# Reading a nanobody interface with Rv2302, edit by edit

A leucine sits just past the end of a strand in Rv2302, an uncharacterized protein from Mycobacterium tuberculosis. All three binding loops (CDRs) of our starting nanobody touch it.

Target sequence: MHAKVGDYLVVKGTTTERHDQHAEIIEVRSADGSPPYVVRWLVNGHETTVYPGSDAVVVTATEHAEAEKRAAARAGHAAT

Starting nanobody: EVQVVESGGGLVQPGGSLRLSCAASGFSFSRVETVVGWYRQAPGNQHERVAIIYPLGNTEYPDSVKGRFTISRDNAKNTGYLQMNSLKSEDTAVYYCATIVLRSGYGPEFYWGQGTQVTVSS

Structure prediction before any mutation:
């Protein structure tokens, strides 16, 4: 698993009572992008260090940035 | 189809107040965890985040607006709010509401409104 600052971590819920958890990756200590990561959880803004298991995936900043560009273009303002 | 619409902008004197609204449709704040943020852009500048409220109610503000701006939300009305007090000329900008929808099985989904103009002028 490799990630960069600004990527998102999605941790799958393990039961019907738990939803997937979403976090922003705010610090990567390794040179190669391997865990652990410092993340900010999007549910409450709290920051923790995470050692992701097989229940986690990374959504890259490129995918996120592209979605933001499309949303900004739809808004019809400041899309530069 | 998801839509986000801002309202409540206008012309106000320095020291005045405005309340912005952010009405969302196509999803429900009560049924899916949603981050609500307010951003602003003045001519020639990049977007600056001025407030964020997380699904569990935590809020964050940059130093430039801390103590003057308050973000809130009403999940029953599917609406976010930005109360702006003690307005200054440097607060003049287009203000955008953004939502981050956090669905199970998906990455974060981002939706922006078209913006509402706030002008602070003596």
């Amino acid at each position: 698993m490799h990630a960069k600052v600004g990527d998102y971590l999605v941790v799958k819920g393990t039961t019907t009572e738990r939803h997937d958890q979403h976090a922003e990756i705010i610090e990567v200590r390794s040179a190669d992008g391997s865990p652990p990561y410092v993340v900010r959880w999007l549910v409450n803004g709290h920051e923790t260090t995470v050692y992701p298991g097989s229940d986690a995936v990374v959504v890259t900043a490129t995918e996120h940035a592209e979605a933001e560009k499309r949303a900004a273009a739809r808004a019809g303002h400041a899309a530069t | 189809e998801v839509q986000v619409v801002e309202s409540g902008g206008g012309l106000v004197q320095p020291g005045g107040s405005l309340r912005l609204s952010c009405a969302a449709s196509g999803f429900s704040f009560s049924r899916v965890e949603t981050v609500v943020g307010w951003y602003r852009q003045a001519p020639g500048n990049q977007h600056e985040r001025v407030a964020i409220i997380y699904p569990l109610g935590n809020t964050e503000y940059p130093d430039s607006v801390k103590g003057r701006f308050t973000i809130s939300r009403d999940n029953a009305k599917n609406t976010g709010y930005l109360q702006m007090n003690s307005l200054k000329s440097e607060d003049t900008a287009v203000y955008y509401c953004a939502t981050i929808v956090l669905r199970s099985g998906y990455g974060p989904e981002f939706y922006w409104g078209q913006g509402t103009q706030v002008t602070v002028s003596s």

All structures and binding effects here are computed rather than measured, with a model scoring each interface. Numbering is sequential along each chain, not an antibody scheme, and the target's leucine is L42. Each candidate edits the baseline, the best nanobody so far, and replaces it only if it ranks higher.

## P55R+L56Q

What happens when two nonpolar CDR2 residues turn polar?

Prediction: P55R+L56Q brings a large predicted loss. In the baseline, both residues rest against target V43, while L56 also bonds to it backbone to backbone and touches target N44. The candidate has no reliable pose, so its contacts cannot explain the loss.

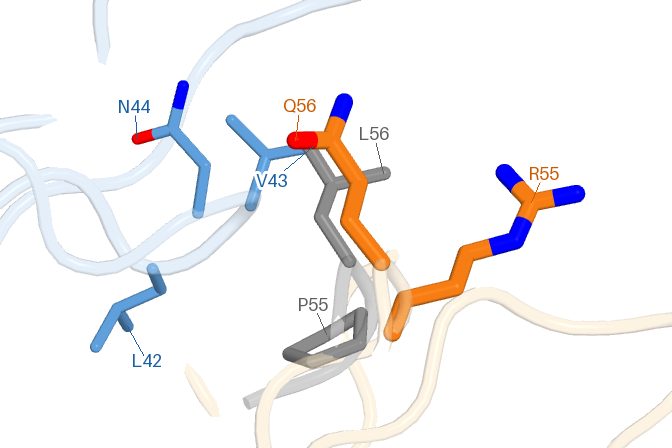
P55R+L56Q beside target L42, V43 and N44, with old side chains gray, new ones orange and target residues blue. Throughout, dashed lines are the polar contacts of just the one model drawn; the description keeps to bonds found in a majority of the models.

## L102W

How does tryptophan fare in place of this CDR3 leucine?

Prediction: L102W is predicted to destabilize the complex severely. L102 nestles against target H22 and L42, whereas the tryptophan variant cannot be placed with confidence. The double ring is probably too bulky.

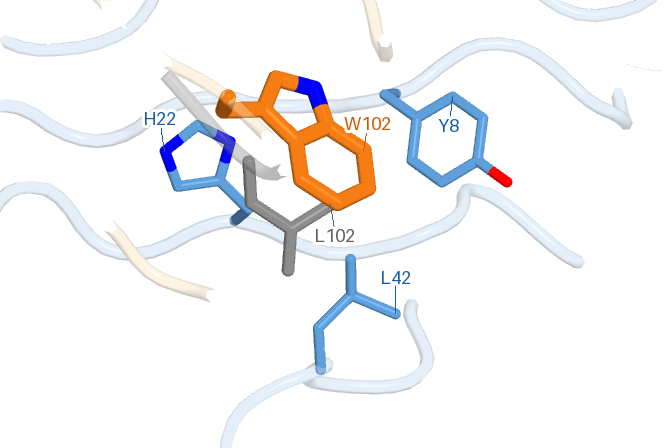
L102W near target Y8, H22 and L42, with the old binder laid onto the new pose.

## L102Y

What about tyrosine at the same position?

Prediction: L102Y is far inferior by the score. No dependable arrangement replaces leucine's fit against target H22 and L42. Both single edits suggest that this spot has little room for large, flat rings.

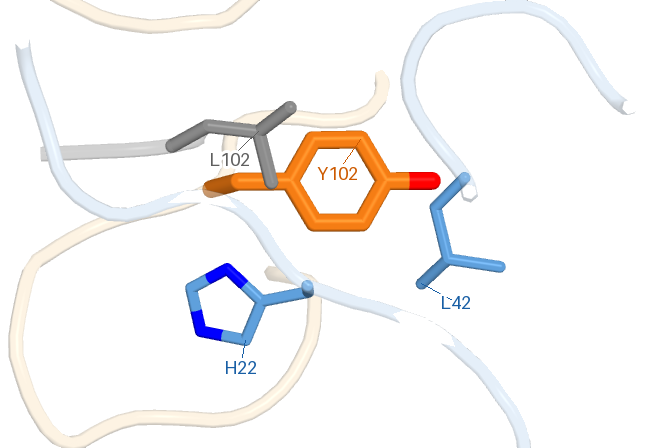
L102Y beside target H22 and L42.

## S104D

What does a negative charge do here in CDR3?

Prediction: S104D is predicted to stabilize the complex, and it enters the baseline. Serine touches target D20 and hydrogen-bonds to its backbone. In a shifted pose, aspartate keeps those contacts and adds packing and a hydrogen bond with target H19. That link plausibly outweighs the like charges now close together: binder D104 near target D20, and binder R49 near target R40.

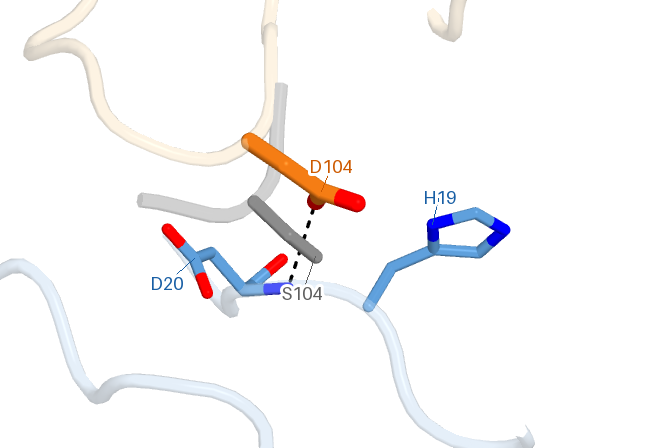
S104D beside target H19 and D20.

## P108Y+F110K

How does CDR3 respond to gaining one aromatic ring and trading another for lysine?

Prediction: With P108Y+F110K, predicted affinity decreases sharply. Both original residues lie against target Y8, and neither replacement does. Y108 instead meets target V59, E63 and H64, while K110 forms a salt bridge with target E68. Binder Y106 also loses its backbone bond to target H22. The new contacts apparently cannot replace the old.

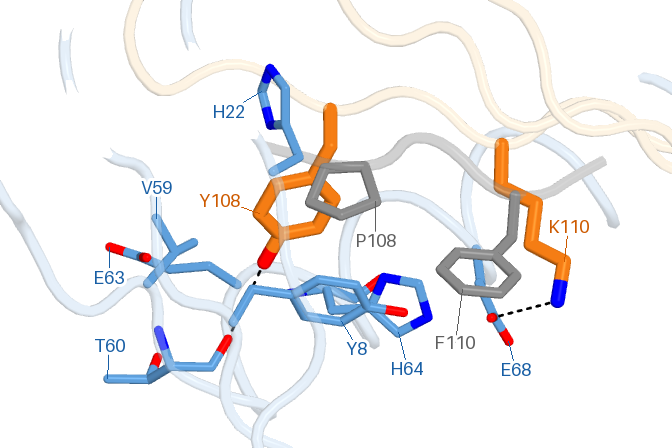
P108Y+F110K among target Y8, H22, V59, T60, E63, H64 and E68.

## L56K+D104E

What follows from a lysine in CDR2 and a longer acid in CDR3?

Prediction: L56K+D104E is inferior by the score. K56 retains target V43 and N44 as partners, and E104 retains target H19 and D20, so local contacts explain little. Elsewhere, binder R103 loses its backbone bond to target H22, which may contribute.

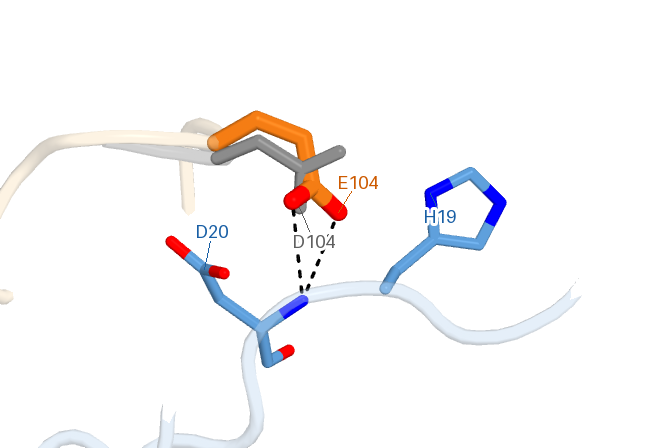
D104E beside target H19 and D20.

## E60N+R103L

What if an acid in CDR2 and a base in CDR3 both become neutral?

Prediction: E60N+R103L yields a predicted gain, and both edits carry forward. Binder position 60 gives up a glancing contact with target G45, while position 103 keeps its backbone bond to target H22. As the pose shifts, binder P108 and F110 form backbone bonds with target T62, and F110 moves from target H64 and E68 to A61. This pairing may explain the gain, but neither edit can be credited alone.

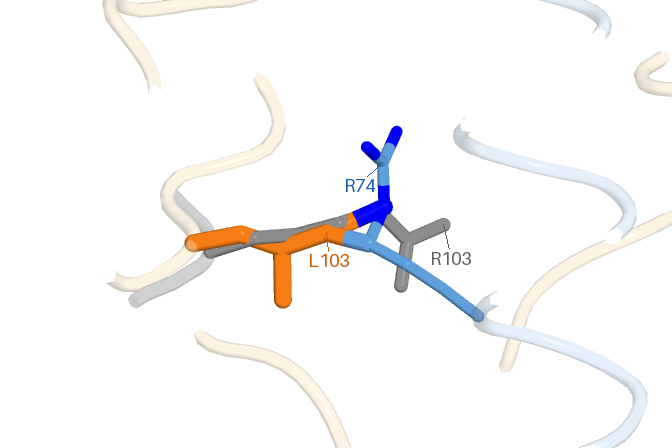
R103L with target R74, the old binder laid onto the new pose.

## P55V+Y106H

How do valine for proline and histidine for tyrosine compare?

Prediction: P55V+Y106H is about level by the score, so the baseline stays. Unlike proline, valine has a backbone NH to donate, and V55 adds backbone bonds with target L42 and V43 while still touching V43. H106 preserves the backbone bond to target H22. Losses elsewhere, including binder P108's bond with target T62, may offset the additions.

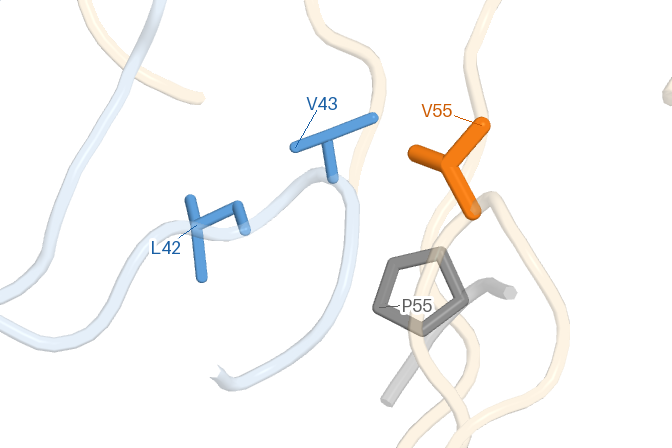
P55V beside target L42 and V43.

## R31E+L56D

What is the effect of placing acids in CDR1 and CDR2?

Prediction: R31E+L56D is predicted to destabilize the complex. Binder position 31 makes no lasting contact either way. D56 still touches target N44 but loses leucine's packing and backbone bond with target V43. A short, charged side chain is probably a poor neighbor for that valine, although its effect is not isolated.

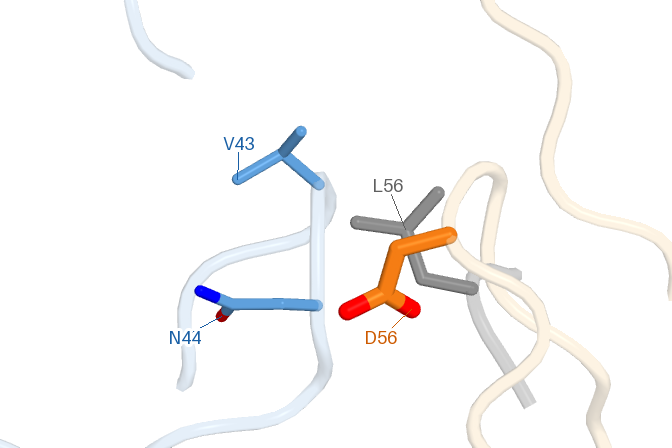
L56D beside target V43 and N44.

## L56F+L102E

What if one interface leucine becomes aromatic and the other acidic?

Prediction: L56F+L102E produces a large predicted loss. The nanobody adopts a different pose, with F56 leaving target V43 and N44 for G45 and H46. E102 lets go of target H22 and L42, consistent with the cost of burying a charge against leucine, though either edit could drive the change.

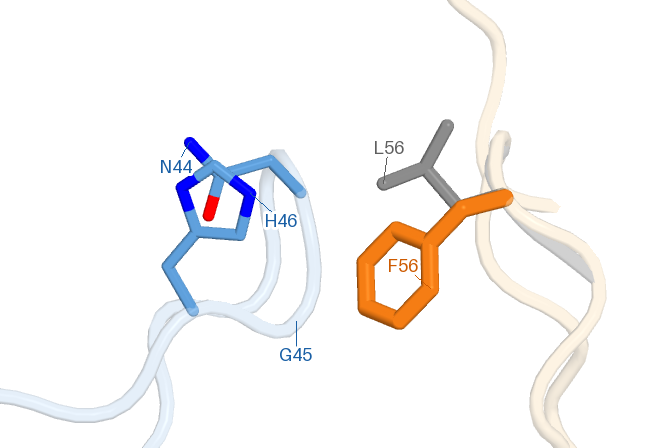
L56F near target N44, G45 and H46, with the old binder laid onto the new pose.

## V36I+P55V

How does the CDR2 valine behave alongside a CDR1 isoleucine?

Prediction: With V36I+P55V, predicted affinity increases, and both edits join the baseline. Where proline only leans on target V43, V55 again adds backbone bonds with target L42 and V43. Binder Y54 also reaches target R40. Binder position 36 has no stable target contact before or after. Because the earlier P55V pairing only ties, the accompanying edit or the pose probably matters too.

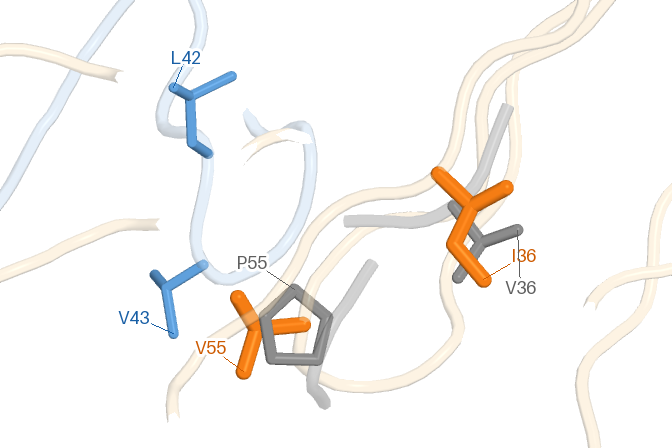
V36I+P55V with target L42 and V43.

## N58L+P108T

What comes of a leucine in CDR2 and a threonine in CDR3?

Prediction: N58L+P108T is far inferior by the score. In the baseline, N58 touches target N44, while P108 sits against target Y8 and H22 and bonds with the backbone of target T62. Losing proline's rigidity may loosen CDR3, but the new pose is too uncertain to tell.

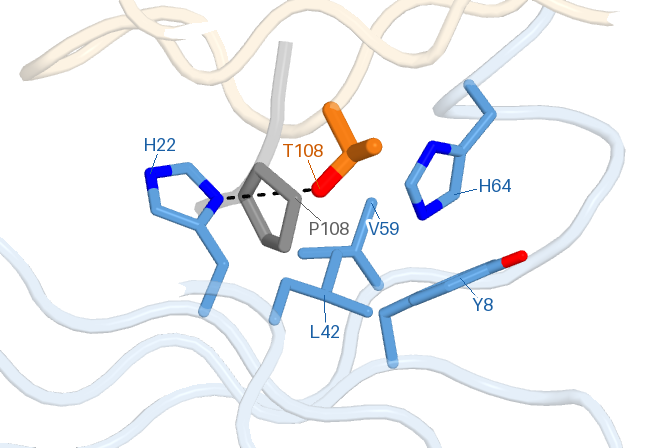
P108T among target Y8, H22, L42, V59 and H64.

## Y54F+L103R

What happens when CDR2 drops a hydroxyl and CDR3 regains its arginine?

Prediction: Y54F+L103R leaves predicted affinity essentially unchanged, and neither edit is kept. F54 covers target R40, L42, N44 and G45 just as tyrosine does, suggesting that the ring does the work. Binder position 103 only grazes the target with either side chain.

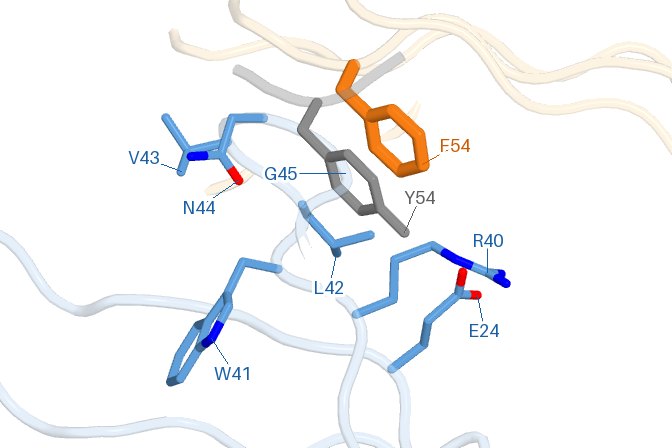
Y54F among target E24, R40, W41, L42, V43, N44 and G45.

## G105Y+G107M

How does CDR3 take to side chains in place of its glycines?

Prediction: G105Y+G107M is predicted to destabilize the complex greatly. Y105 keeps the backbone bond to target D20 and reaches target K12, while M107 presses on target V59, which glycine only brushes. However, binder Y106 loses its bond to target H22, and binder P108 leaves target Y8. The glycines may allow a close fit that bulkier residues disturb.

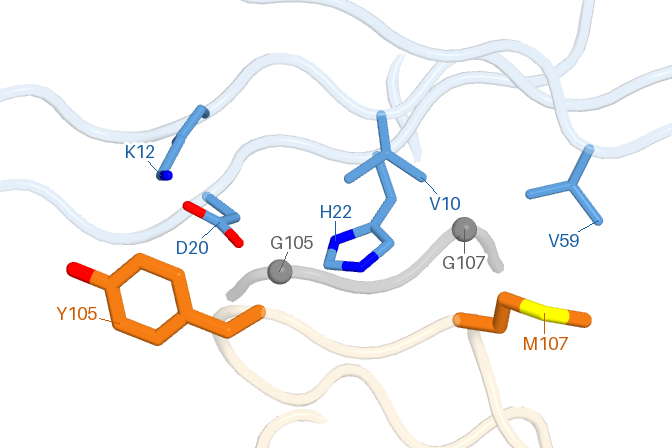
G105Y+G107M among target V10, K12, D20, H22 and V59.

## Y106L+G107L

What do neighboring leucines do in this loop?

Prediction: Y106L+G107L gives a large predicted loss. L106 trades the backbone bond to target H22 for contact with target V57 and V59, and L107 meets target H64. Binder P108 again leaves target Y8, suggesting that the added packing comes at the cost of displacing the loop.

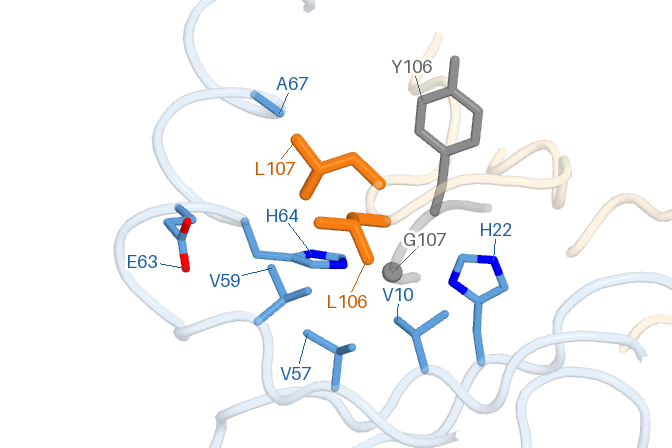
Y106L+G107L among target V10, H22, V57, V59, E63, H64 and A67.

## N58L+G105R

How does the CDR2 leucine combine with an arginine in CDR3?

Prediction: With N58L+G105R, predicted affinity decreases steeply. Binder position 58 slides from target N44 to G45. R105 keeps the backbone bond to target D20 and adds another to target K12, but binder V55 loses its bond with target L42. Disturbed CDR2 pairing may contribute, though the two edits cannot be separated.

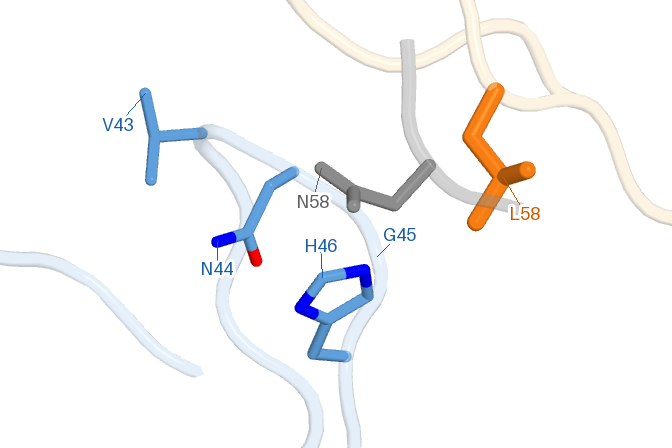
N58L beside target V43, N44, G45 and H46.

## D104Q+Y111N

What if amides replace an acid and an aromatic residue in CDR3?

Prediction: D104Q+Y111N results in a predicted loss. Q104 still touches target H19 and D20 but lacks aspartate's hydrogen bond to H19. N111 gives up tyrosine's contact with target H64. Either missing interaction could be responsible.

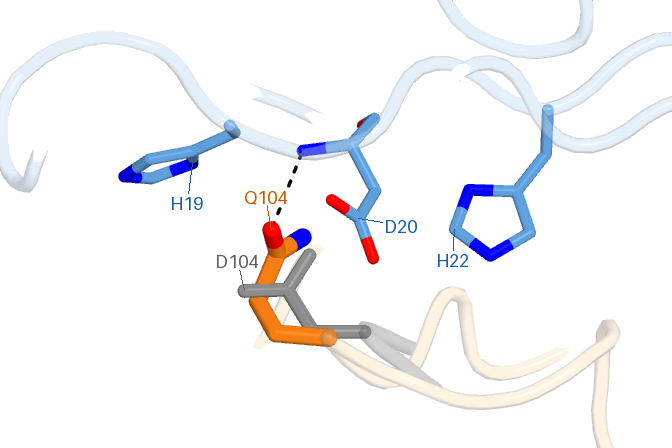
D104Q beside target H19, D20 and H22.

## V36I+P55V+E60N+R103L+S104D

The best design in the series carries these five edits. It is far superior to the start by the score, and its interface is predicted with confidence.

Final nanobody: EVQVVESGGGLVQPGGSLRLSCAASGFSFSRVETVIGWYRQAPGNQHERVAIIYVLGNTNYPDSVKGRFTISRDNAKNTGYLQMNSLKSEDTAVYYCATIVLLDGYGPEFYWGQGTQVTVSS

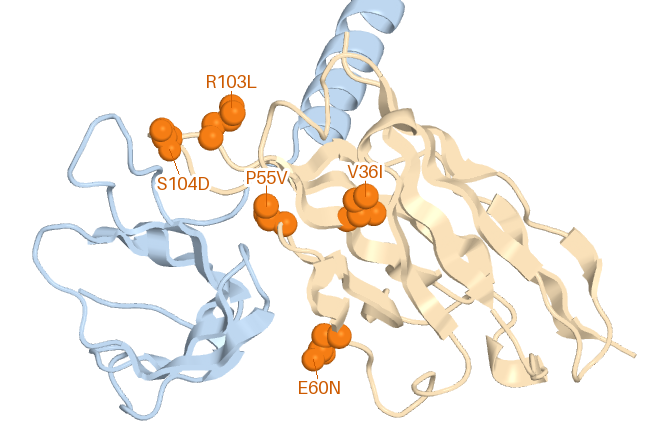
The whole final complex, with the target pale blue, the binder pale orange and side chains that differ from the start as orange spheres.

## What Rv2302 wants from a binder

Along the target stretch from L42 to G45, the predictions favor backbone pairing supported by nonpolar packing. In the binder, that means an aromatic ring at 54, valine with its free backbone NH at 55, leucine at 56 and asparagine at 58. Most of this evidence comes from paired edits, so individual preferences remain tentative.

In CDR3, single edits give the clearest preferences: leucine at 102 against target H22 and L42, and aspartate at 104 to hydrogen-bond with target H19. The favored loop also keeps glycines at 105 and 107, backbone bonds to target D20 and H22, and Y111 against target H64. Its P108 and F110 cover target Y8 and pair with the backbone of target T62. Binder position 103 appears more tolerant.

The predictions disfavor large rings at binder position 102 and, in the combinations tried, an acid there, polar or charged residues at 56, bulk in place of the CDR3 glycines, and replacement of P108. They favor side chains that leave both loops seated over those that gain contacts by displacing them.